# Substitutions in an antibody Fv against the ATP synthase epsilon chain

The starting design was an antibody Fv modeled against the ATP synthase epsilon chain from Neisseriaceae. Its heavy chain lay mostly across the target's strands and loops, while its light chain sat against the C-terminal helix and tail.

Target sequence: MSIMQVEVVSSEQKIYSGEATFIVVPTVQGELGIYPRHEPIMSLVRLGALRLTVLGEDKEVLVAVSGGVLEVQPDKVTVLADVAVRSAEMDQARAEEAKKAAEAGISQAKDDKALAEAHKALAAAIAQLKTLDYIRSHKK

Starting design: VH: QVQLVQSGAEVKKPGASVKVSCKAFGYTFTNHDIHWVRQAPGQGLEWVGWINPNNGKTNYAQKFQGRVTMTRDTSISTAYMELSRLRSDDTAVYYCARDASGPDENQIWGQGTMVTVSS VL: DIQMTQSPSSVSASVGDRVTIACRASESIRKLLNWYQQRPGKAPQLLIYAASYLQSGVPSRFSGSGSGTDFTLTINSLQPEDFATYYCQQALDDTFTFGGGTKLEIK

Backbone model:
Amino acid sequence: MSIMQVEVVSSEQKIYSGEATFIVVPTVQGELGIYPRHEPIMSLVRLGALRLTVLGEDKEVLVAVSGGVLEVQPDKVTVLADVAVRSAEMDQARAEEAKKAAEAGISQAKDDKALAEAHKALAAAIAQLKTLDYIRSHKK
Amino acid sequence: QVQLVQSGAEVKKPGASVKVSCKAFGYTFTNHDIHWVRQAPGQGLEWVGWINPNNGKTNYAQKFQGRVTMTRDTSISTAYMELSRLRSDDTAVYYCARDASGPDENQIWGQGTMVTVSS
Amino acid sequence: DIQMTQSPSSVSASVGDRVTIACRASESIRKLLNWYQQRPGKAPQLLIYAASYLQSGVPSRFSGSGSGTDFTLTINSLQPEDFATYYCQQALDDTFTFGGGTKLEIK
């Protein structure tokens, strides 16, 4: 079974870094399924579940993503996500902290740019929590 | 247009097997799990199981373990559910459904396949 | 297995009415409960997931609440298209058990 390297990065955090045999990415053109040795592609990521199949694992790795860029090379797939959270309970806590931080940023904003950035961050955090709750209620 | 189209109605005798097909259109078949749900006449919904079309992995409701087999043929974008050792209480409409990748998309359901088990 | 009990089994109501349907789980399922609508002769459709989130395209007159073992679906200001059967479904474990259904009929 061929493998590829997969990195899912949000801001400066690596949400996932490892090997996979298959990945499904929610893109603006629909879900894109990627096998090792896929032709190079770039696409825009949309709200949804990123699904990774890992050799020797029964369960998929699920990442809730909200926006960003997908870059595919023959032996490496990179997702530069605006916001990304794995569905594990620890990663749920990170999403909740991001929401709280964005709320604090709104109350502390000192100019229009900072306020706009805080509102964008809050909207993204809310979309991520909604997507995590969706994944947990439908995928096992 | 995204849709799931199921095979036609079946009439079977007790003890036989039935294999229902579910052909996918308008999306990449391997990117979404397929669930099977049944409904006896005048009764409620019953989850049967799911299949991952990419790798063929399945998960079945405990009630159907040992009698149900879910498979797929990726070359024709088709999922299958086979139920063996049929009984009269297996008479039902059998639905396939595709999951969604996130909360902004809807599930897609097939039209249902009536399976009648009678002497 | 987790058992799901719906009440009432049927309800008669008029257009414009407010209707509440209950669902009880045999053990805590946290918020992992989905609601489905099934119109006569049609496949089911997801209305609400994770107890209270409206699925895309579902009118705001639908709402869900609850956690643990007790859940409700509320329909405000019934419309003619809302006369259908409603099912809850637990999603805590991999058996995805449905409730018995509640048939909503025109009075």

Numbering is sequential along each chain, with no antibody scheme. The heavy chain made a largely polar network with target E31, R46, R51 and K139. Heavy-chain P103 and light-chain Y49 and Y53 rested on the target helix, between K130 and H138.

Each candidate was made from the best design so far, the incumbent, and compared with it. All structures were modeled, and the effects on binding are estimates that no experiment has tested.

## 1. Light-chain D93Y

Light-chain D93Y came out far behind the starting design in the prediction. The aspartate, in CDR-L3, had only grazed target K140. Tyrosine removed a negative charge near that lysine, which may have mattered, but the candidate could not be placed reliably, and so faint a contact did not explain so large a loss.

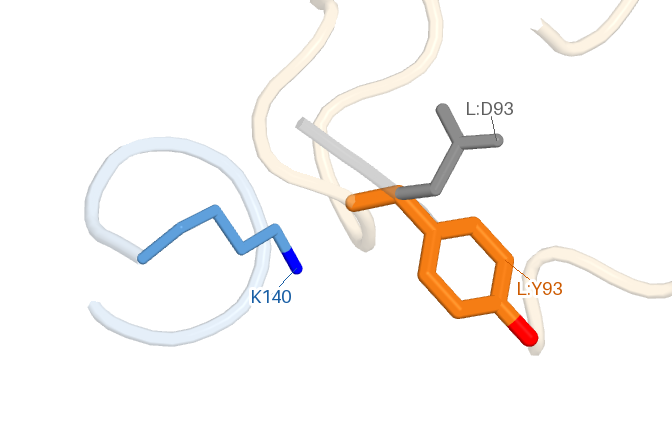
Light-chain D93Y near target K140, overlaid on the earlier pose, with the old side chain gray, the new one orange and the target blue. Throughout, dashed lines are the polar contacts of just the one model drawn; the text goes by what most predictions agree on, which may be fewer bonds.

## 2. Heavy-chain S101N and E105D, light-chain D93Y

Predicted affinity decreased sharply when heavy-chain S101N and E105D accompanied light-chain D93Y. In CDR-H3, S101 had hydrogen-bonded to target E31 and, backbone to backbone, to target A49, while heavy-chain E105 formed a salt bridge with target R46. The substitutions enlarged the first side chain and shortened the second. No dependable pose emerged to show the consequences, and the starting design stayed.

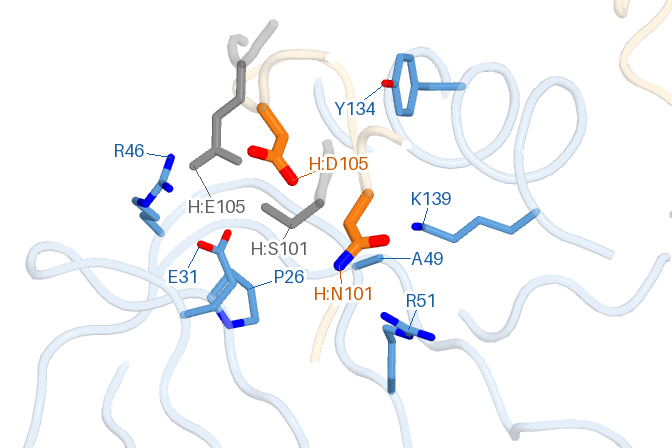
Heavy-chain S101N and E105D overlaid on the earlier pose, near target E31, R46, A49 and R51.

## 3. Heavy-chain N52Y and E105G, light-chain A91F

Together, heavy-chain N52Y and E105G and light-chain A91F were expected to hurt, and were dropped. They removed the CDR-H2 amide that bonded to target E60 and the acid that paired with target R46, and put a large ring where alanine had fitted against target S137. Lost polar partners and crowding were both plausible causes, but the new geometry was uncertain.

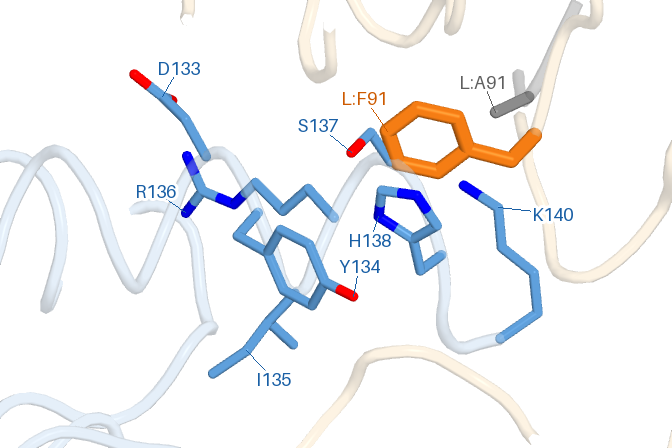
Light-chain A91F overlaid on the earlier pose, beside target S137, H138 and K140.

## 4. Light-chain L92E

With light-chain L92E, predicted affinity increased, and this candidate became the incumbent. Both leucine and glutamate at this CDR-L3 position hydrogen-bonded to target K140 through their backbone. Elsewhere, light-chain L46 lost its contact with target H138. The contacts therefore did not explain the gain, although an extra negative charge may have suited the target's lysine-bearing tail at longer range.

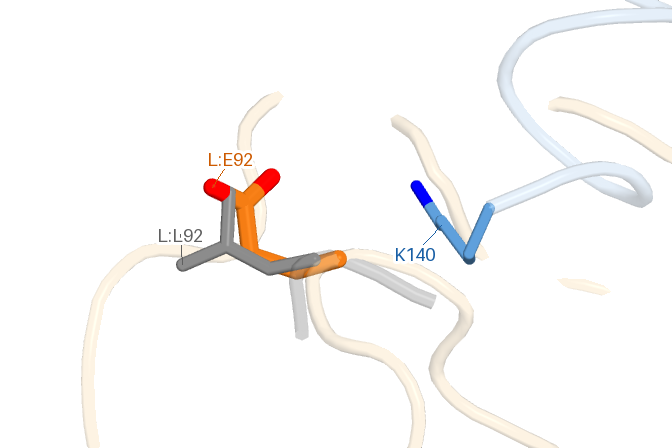
Light-chain L92E beside target K140.

## 5. Heavy-chain P103Q

Heavy-chain P103Q was predicted to be very harmful. This CDR-H3 proline had nestled against target L47, K130, T131 and Y134, touching both a loop and the helix. Proline offers a compact nonpolar ring and restricts the backbone, so a flexible, polar glutamine may have cost both fit and loop shape. The candidate had no trustworthy placement to confirm this.

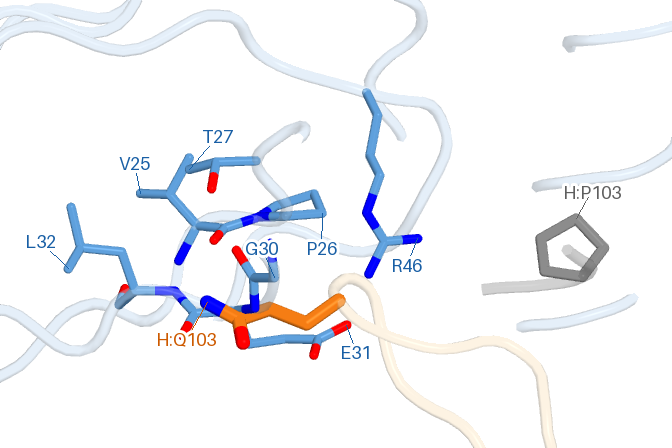
Heavy-chain P103Q overlaid on the earlier pose, with target P26, E31, L32 and R46 among the residues drawn.

## 6. Light-chain Y53R

The light-chain Y53R candidate fell far behind the incumbent in the prediction. The CDR-L2 tyrosine had lain against target K130 and D133 and hydrogen-bonded to the latter. Arginine could in principle pair with that aspartate, but it also gave up the ring and brought positive charge near the lysine. That trade was probably unfavorable, though the new contacts remained uncertain.

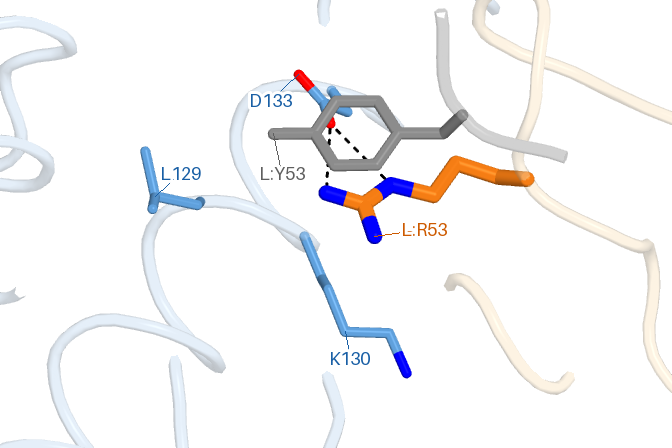
Light-chain Y53R with target L129, K130 and D133.

## 7. Light-chain K31R, A91F and E92Y

A large decrease in predicted affinity followed light-chain K31R, A91F and E92Y. The CDR-L1 lysine had only brushed target Q92 and D133, and arginine kept its charge. The other substitutions placed adjacent aromatic rings on CDR-L3 residues whose backbones had bonded to target K140, and removed the recently gained glutamate. Either bulk or lost charge could have contributed, and no reliable structure separated them.

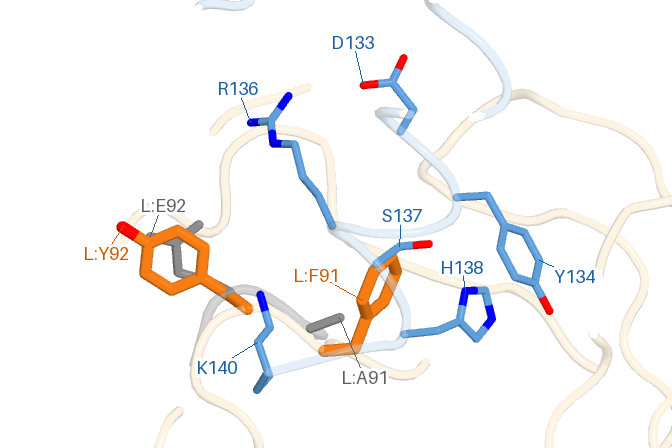
Light-chain A91F and E92Y overlaid on the earlier pose, near target R136, S137 and K140.

## 8. Heavy-chain N54I, light-chain N34K and A50N

Heavy-chain N54I with light-chain N34K and A50N was expected to hurt badly. Heavy-chain N54 had touched target F22 and Y35, making a hydrogen bond to the tyrosine that an isoleucine side chain cannot form. Light-chain N34 had bonded to the backbone of target S137, and light-chain A50 had sat against target D133. Larger residues may not have fitted beside the helix, but the candidate's position was unresolved.

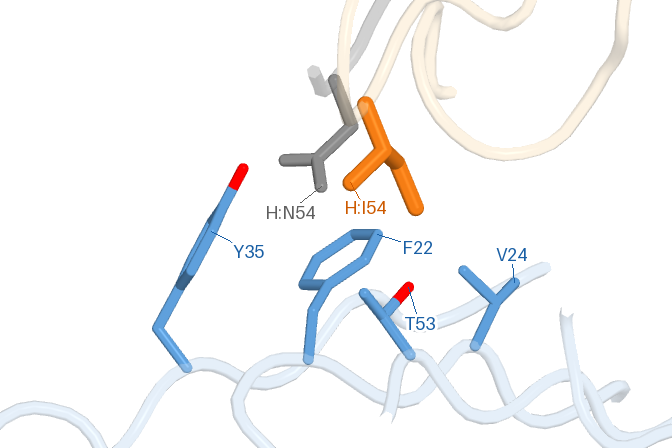
Heavy-chain N54I overlaid on the earlier pose, with target F22, V24, Y35 and T53.

## 9. Heavy-chain S101N and E105D, light-chain D93Y

Heavy-chain S101N and E105D and light-chain D93Y, now added on top of light-chain L92E, came out ahead in the prediction. All three were carried forward.

Heavy-chain N101 kept the serine's bonds to target E31 and A49, and also reached target R51 and K139 with hydrogen bonds. An amide both donates and accepts, which plausibly suited this cluster of opposite charges. Heavy-chain D105 kept the salt bridge to target R46 and remained near the like-charged target E31. Light-chain Y93 only skimmed target K140.

The surroundings shifted too. Heavy-chain N31 and D104 gained contact with target E31 and L47, respectively, while heavy-chain H32 lost its hydrogen bond to target E31. Target K140 lost its bond to the light-chain E92 backbone and its contact with light-chain D94.

No single substitution could be credited. The same trio had fared far worse in candidate 2, which differed only in lacking light-chain L92E. Perhaps that glutamate compensated for the charge removed next door.

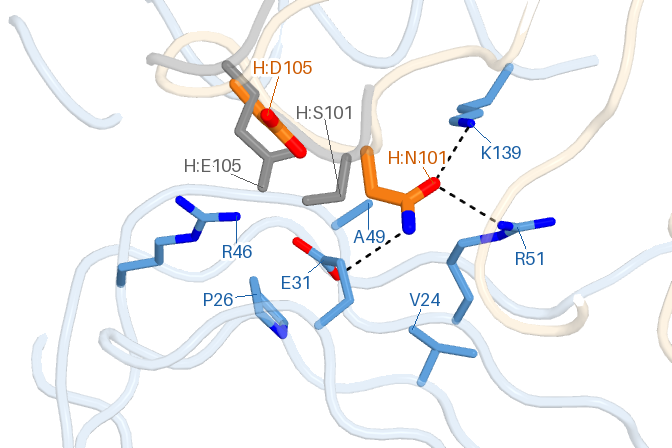
Heavy-chain S101N and E105D among target E31, R46, A49, R51 and K139.

## 10. Heavy-chain N54S, A100E and N101G

Against the new incumbent, heavy-chain N54S, A100E and N101G were predicted to be strongly harmful. Glycine deleted the amide linking target E31, R51 and K139, and serine shortened the side chain that had reached target Y35. Glutamate added bulk and charge where alanine had bonded to target K139 through its backbone. Without a credible pose, each remained a possible cause.

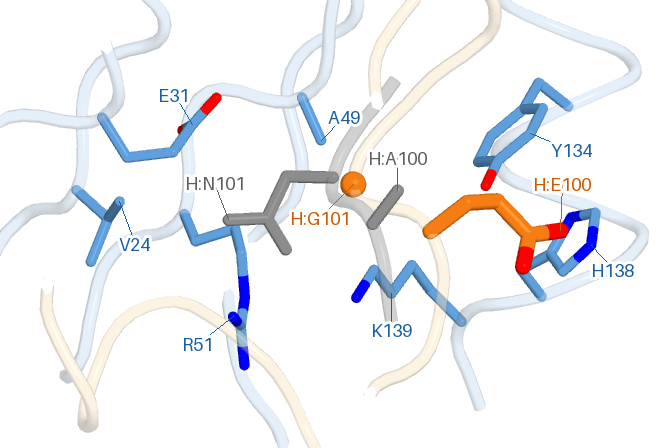
Heavy-chain N101G and A100E overlaid on the earlier pose, near target E31, R51 and K139.

## 11. Light-chain Y53K

Light-chain Y53K decreased predicted affinity steeply. Like arginine, lysine replaced the ring lying against target K130 and D133 with a flexible cation, and again the complex could not be modeled with confidence. The two results suggested that this site valued tyrosine's flat surface and hydroxyl over a positive partner for the aspartate.

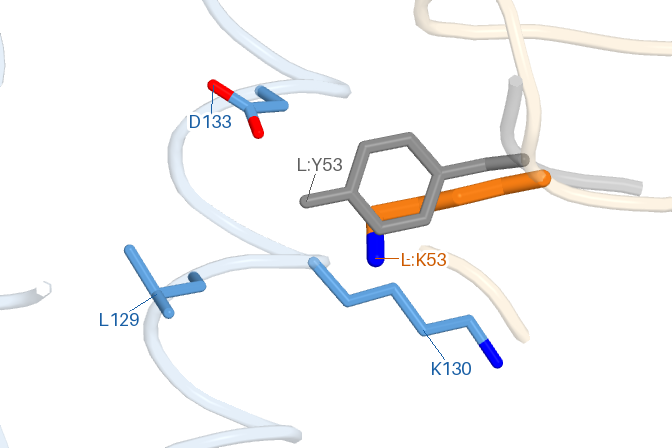
Light-chain Y53K overlaid on the earlier pose, with target L129, K130 and D133.

## 12. Heavy-chain N101Q

The prediction put heavy-chain N101Q far behind the incumbent. Glutamine retained the backbone bond to target A49 but lost the hydrogen bonds and close contacts with target E31, R51 and K139. Heavy-chain D104 also came away from target L47. Since glutamine carries the same amide one methylene farther out, the site apparently depended on reach as well as chemistry.

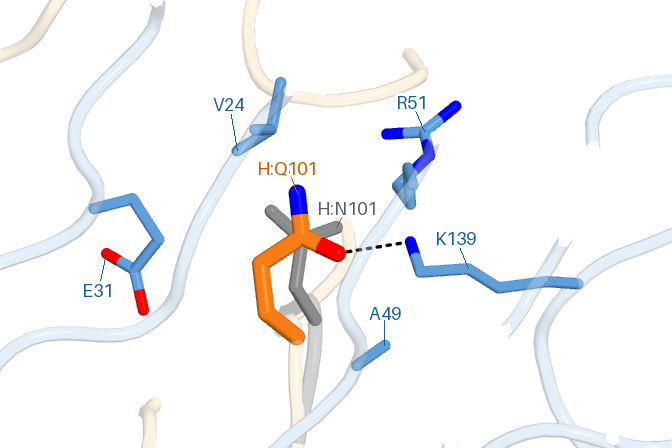
Heavy-chain N101Q with target V24, E31, A49, R51 and K139.

## 13. Heavy-chain T30R, N101F and D104Q

Heavy-chain T30R, N101F and D104Q were expected to hurt greatly. The CDR-H1 threonine had made only marginal contact with target F22 and Y35, and the aspartate had leaned on target L47. Phenylalanine could not reproduce the asparagine's side-chain hydrogen bonds, making it a reasonable suspect, but its effect was not isolated and the pose was unreliable.

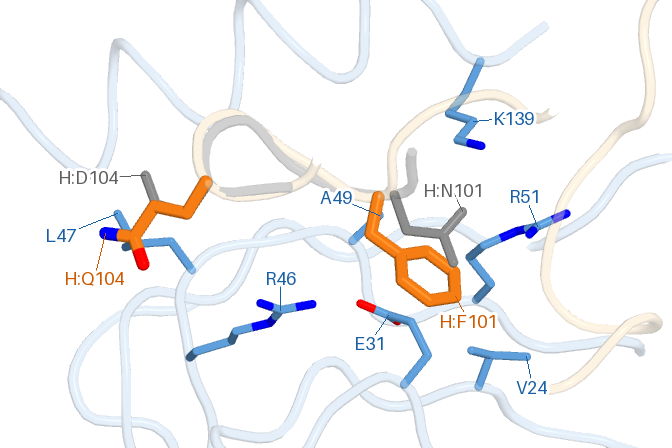
Heavy-chain N101F and D104Q overlaid on the earlier pose, near target E31, L47, R51 and K139.

## 14. Heavy-chain P103K, light-chain A91F and E92Y

Combining heavy-chain P103K with light-chain A91F and E92Y caused a large decrease in predicted affinity. Lysine replaced the proline seated against target K130, T131 and Y134, possibly adding charge repulsion, while the two rings may have crowded target S137 and K140. No convincing placement was available to test either idea.

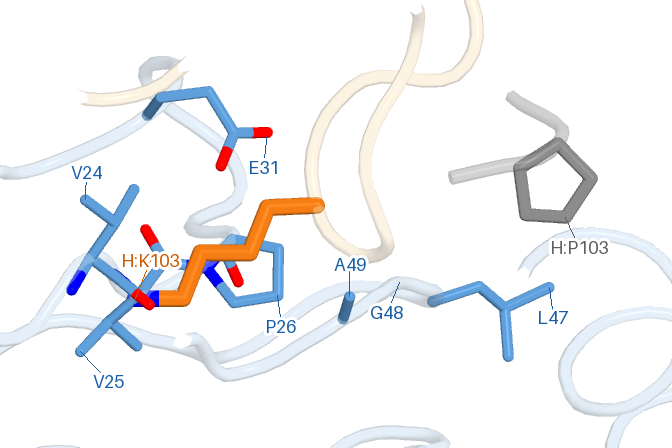
Heavy-chain P103K overlaid on the earlier pose, with target V24, E31, L47 and A49 among the residues drawn.

## The final design and what the predictions favored

Candidate 9 was the best overall, carrying heavy-chain S101N and E105D and light-chain L92E and D93Y. It came out far ahead of the start in the prediction, with moderate confidence in its modeled interface.

Final design: VH: QVQLVQSGAEVKKPGASVKVSCKAFGYTFTNHDIHWVRQAPGQGLEWVGWINPNNGKTNYAQKFQGRVTMTRDTSISTAYMELSRLRSDDTAVYYCARDANGPDDNQIWGQGTMVTVSS VL: DIQMTQSPSSVSASVGDRVTIACRASESIRKLLNWYQQRPGKAPQLLIYAASYLQSGVPSRFSGSGSGTDFTLTINSLQPEDFATYYCQQAEYDTFTFGGGTKLEIK

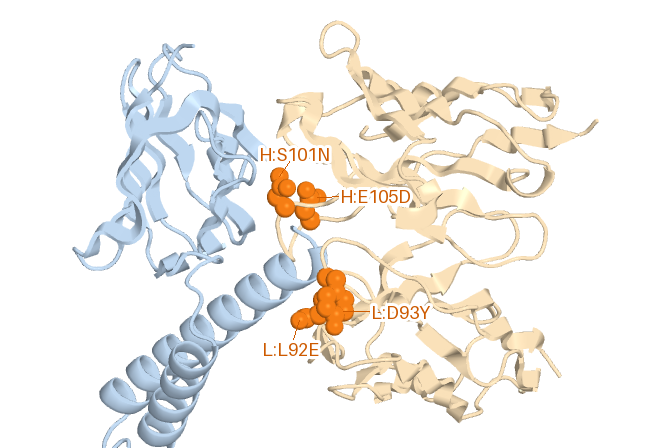
The final complex, with the target pale blue, the binder pale orange and side chains that differ from the start as orange spheres.

On the target's strands and loops, the predictions favored polar side chains of suitable length. Asparagine at heavy-chain 101 linked target E31, R51 and K139. Around it, heavy-chain D33, D99 and D105 paired with target R51, K139 and R46, respectively, and heavy-chain N52 and N54 bonded to target E60 and Y35. Heavy-chain K57 and light-chain D94 added salt bridges to target D58 and K59.

Along the helix, they favored proline at heavy-chain 103 and tyrosine at light-chain 53, alongside the unvaried rings of light-chain Y49 and F96. Near the tail they favored glutamate at light-chain 92, and light-chain Y93 appeared in an improved design only with that acid and the two CDR-H3 substitutions.

The predictions argued against lengthening heavy-chain N101, replacing heavy-chain P103 with a long polar residue, or putting a cation at light-chain 53. Glycine or phenylalanine at heavy-chain 101 and phenylalanine at light-chain 91 also looked unfavorable, though these were tested only in combinations.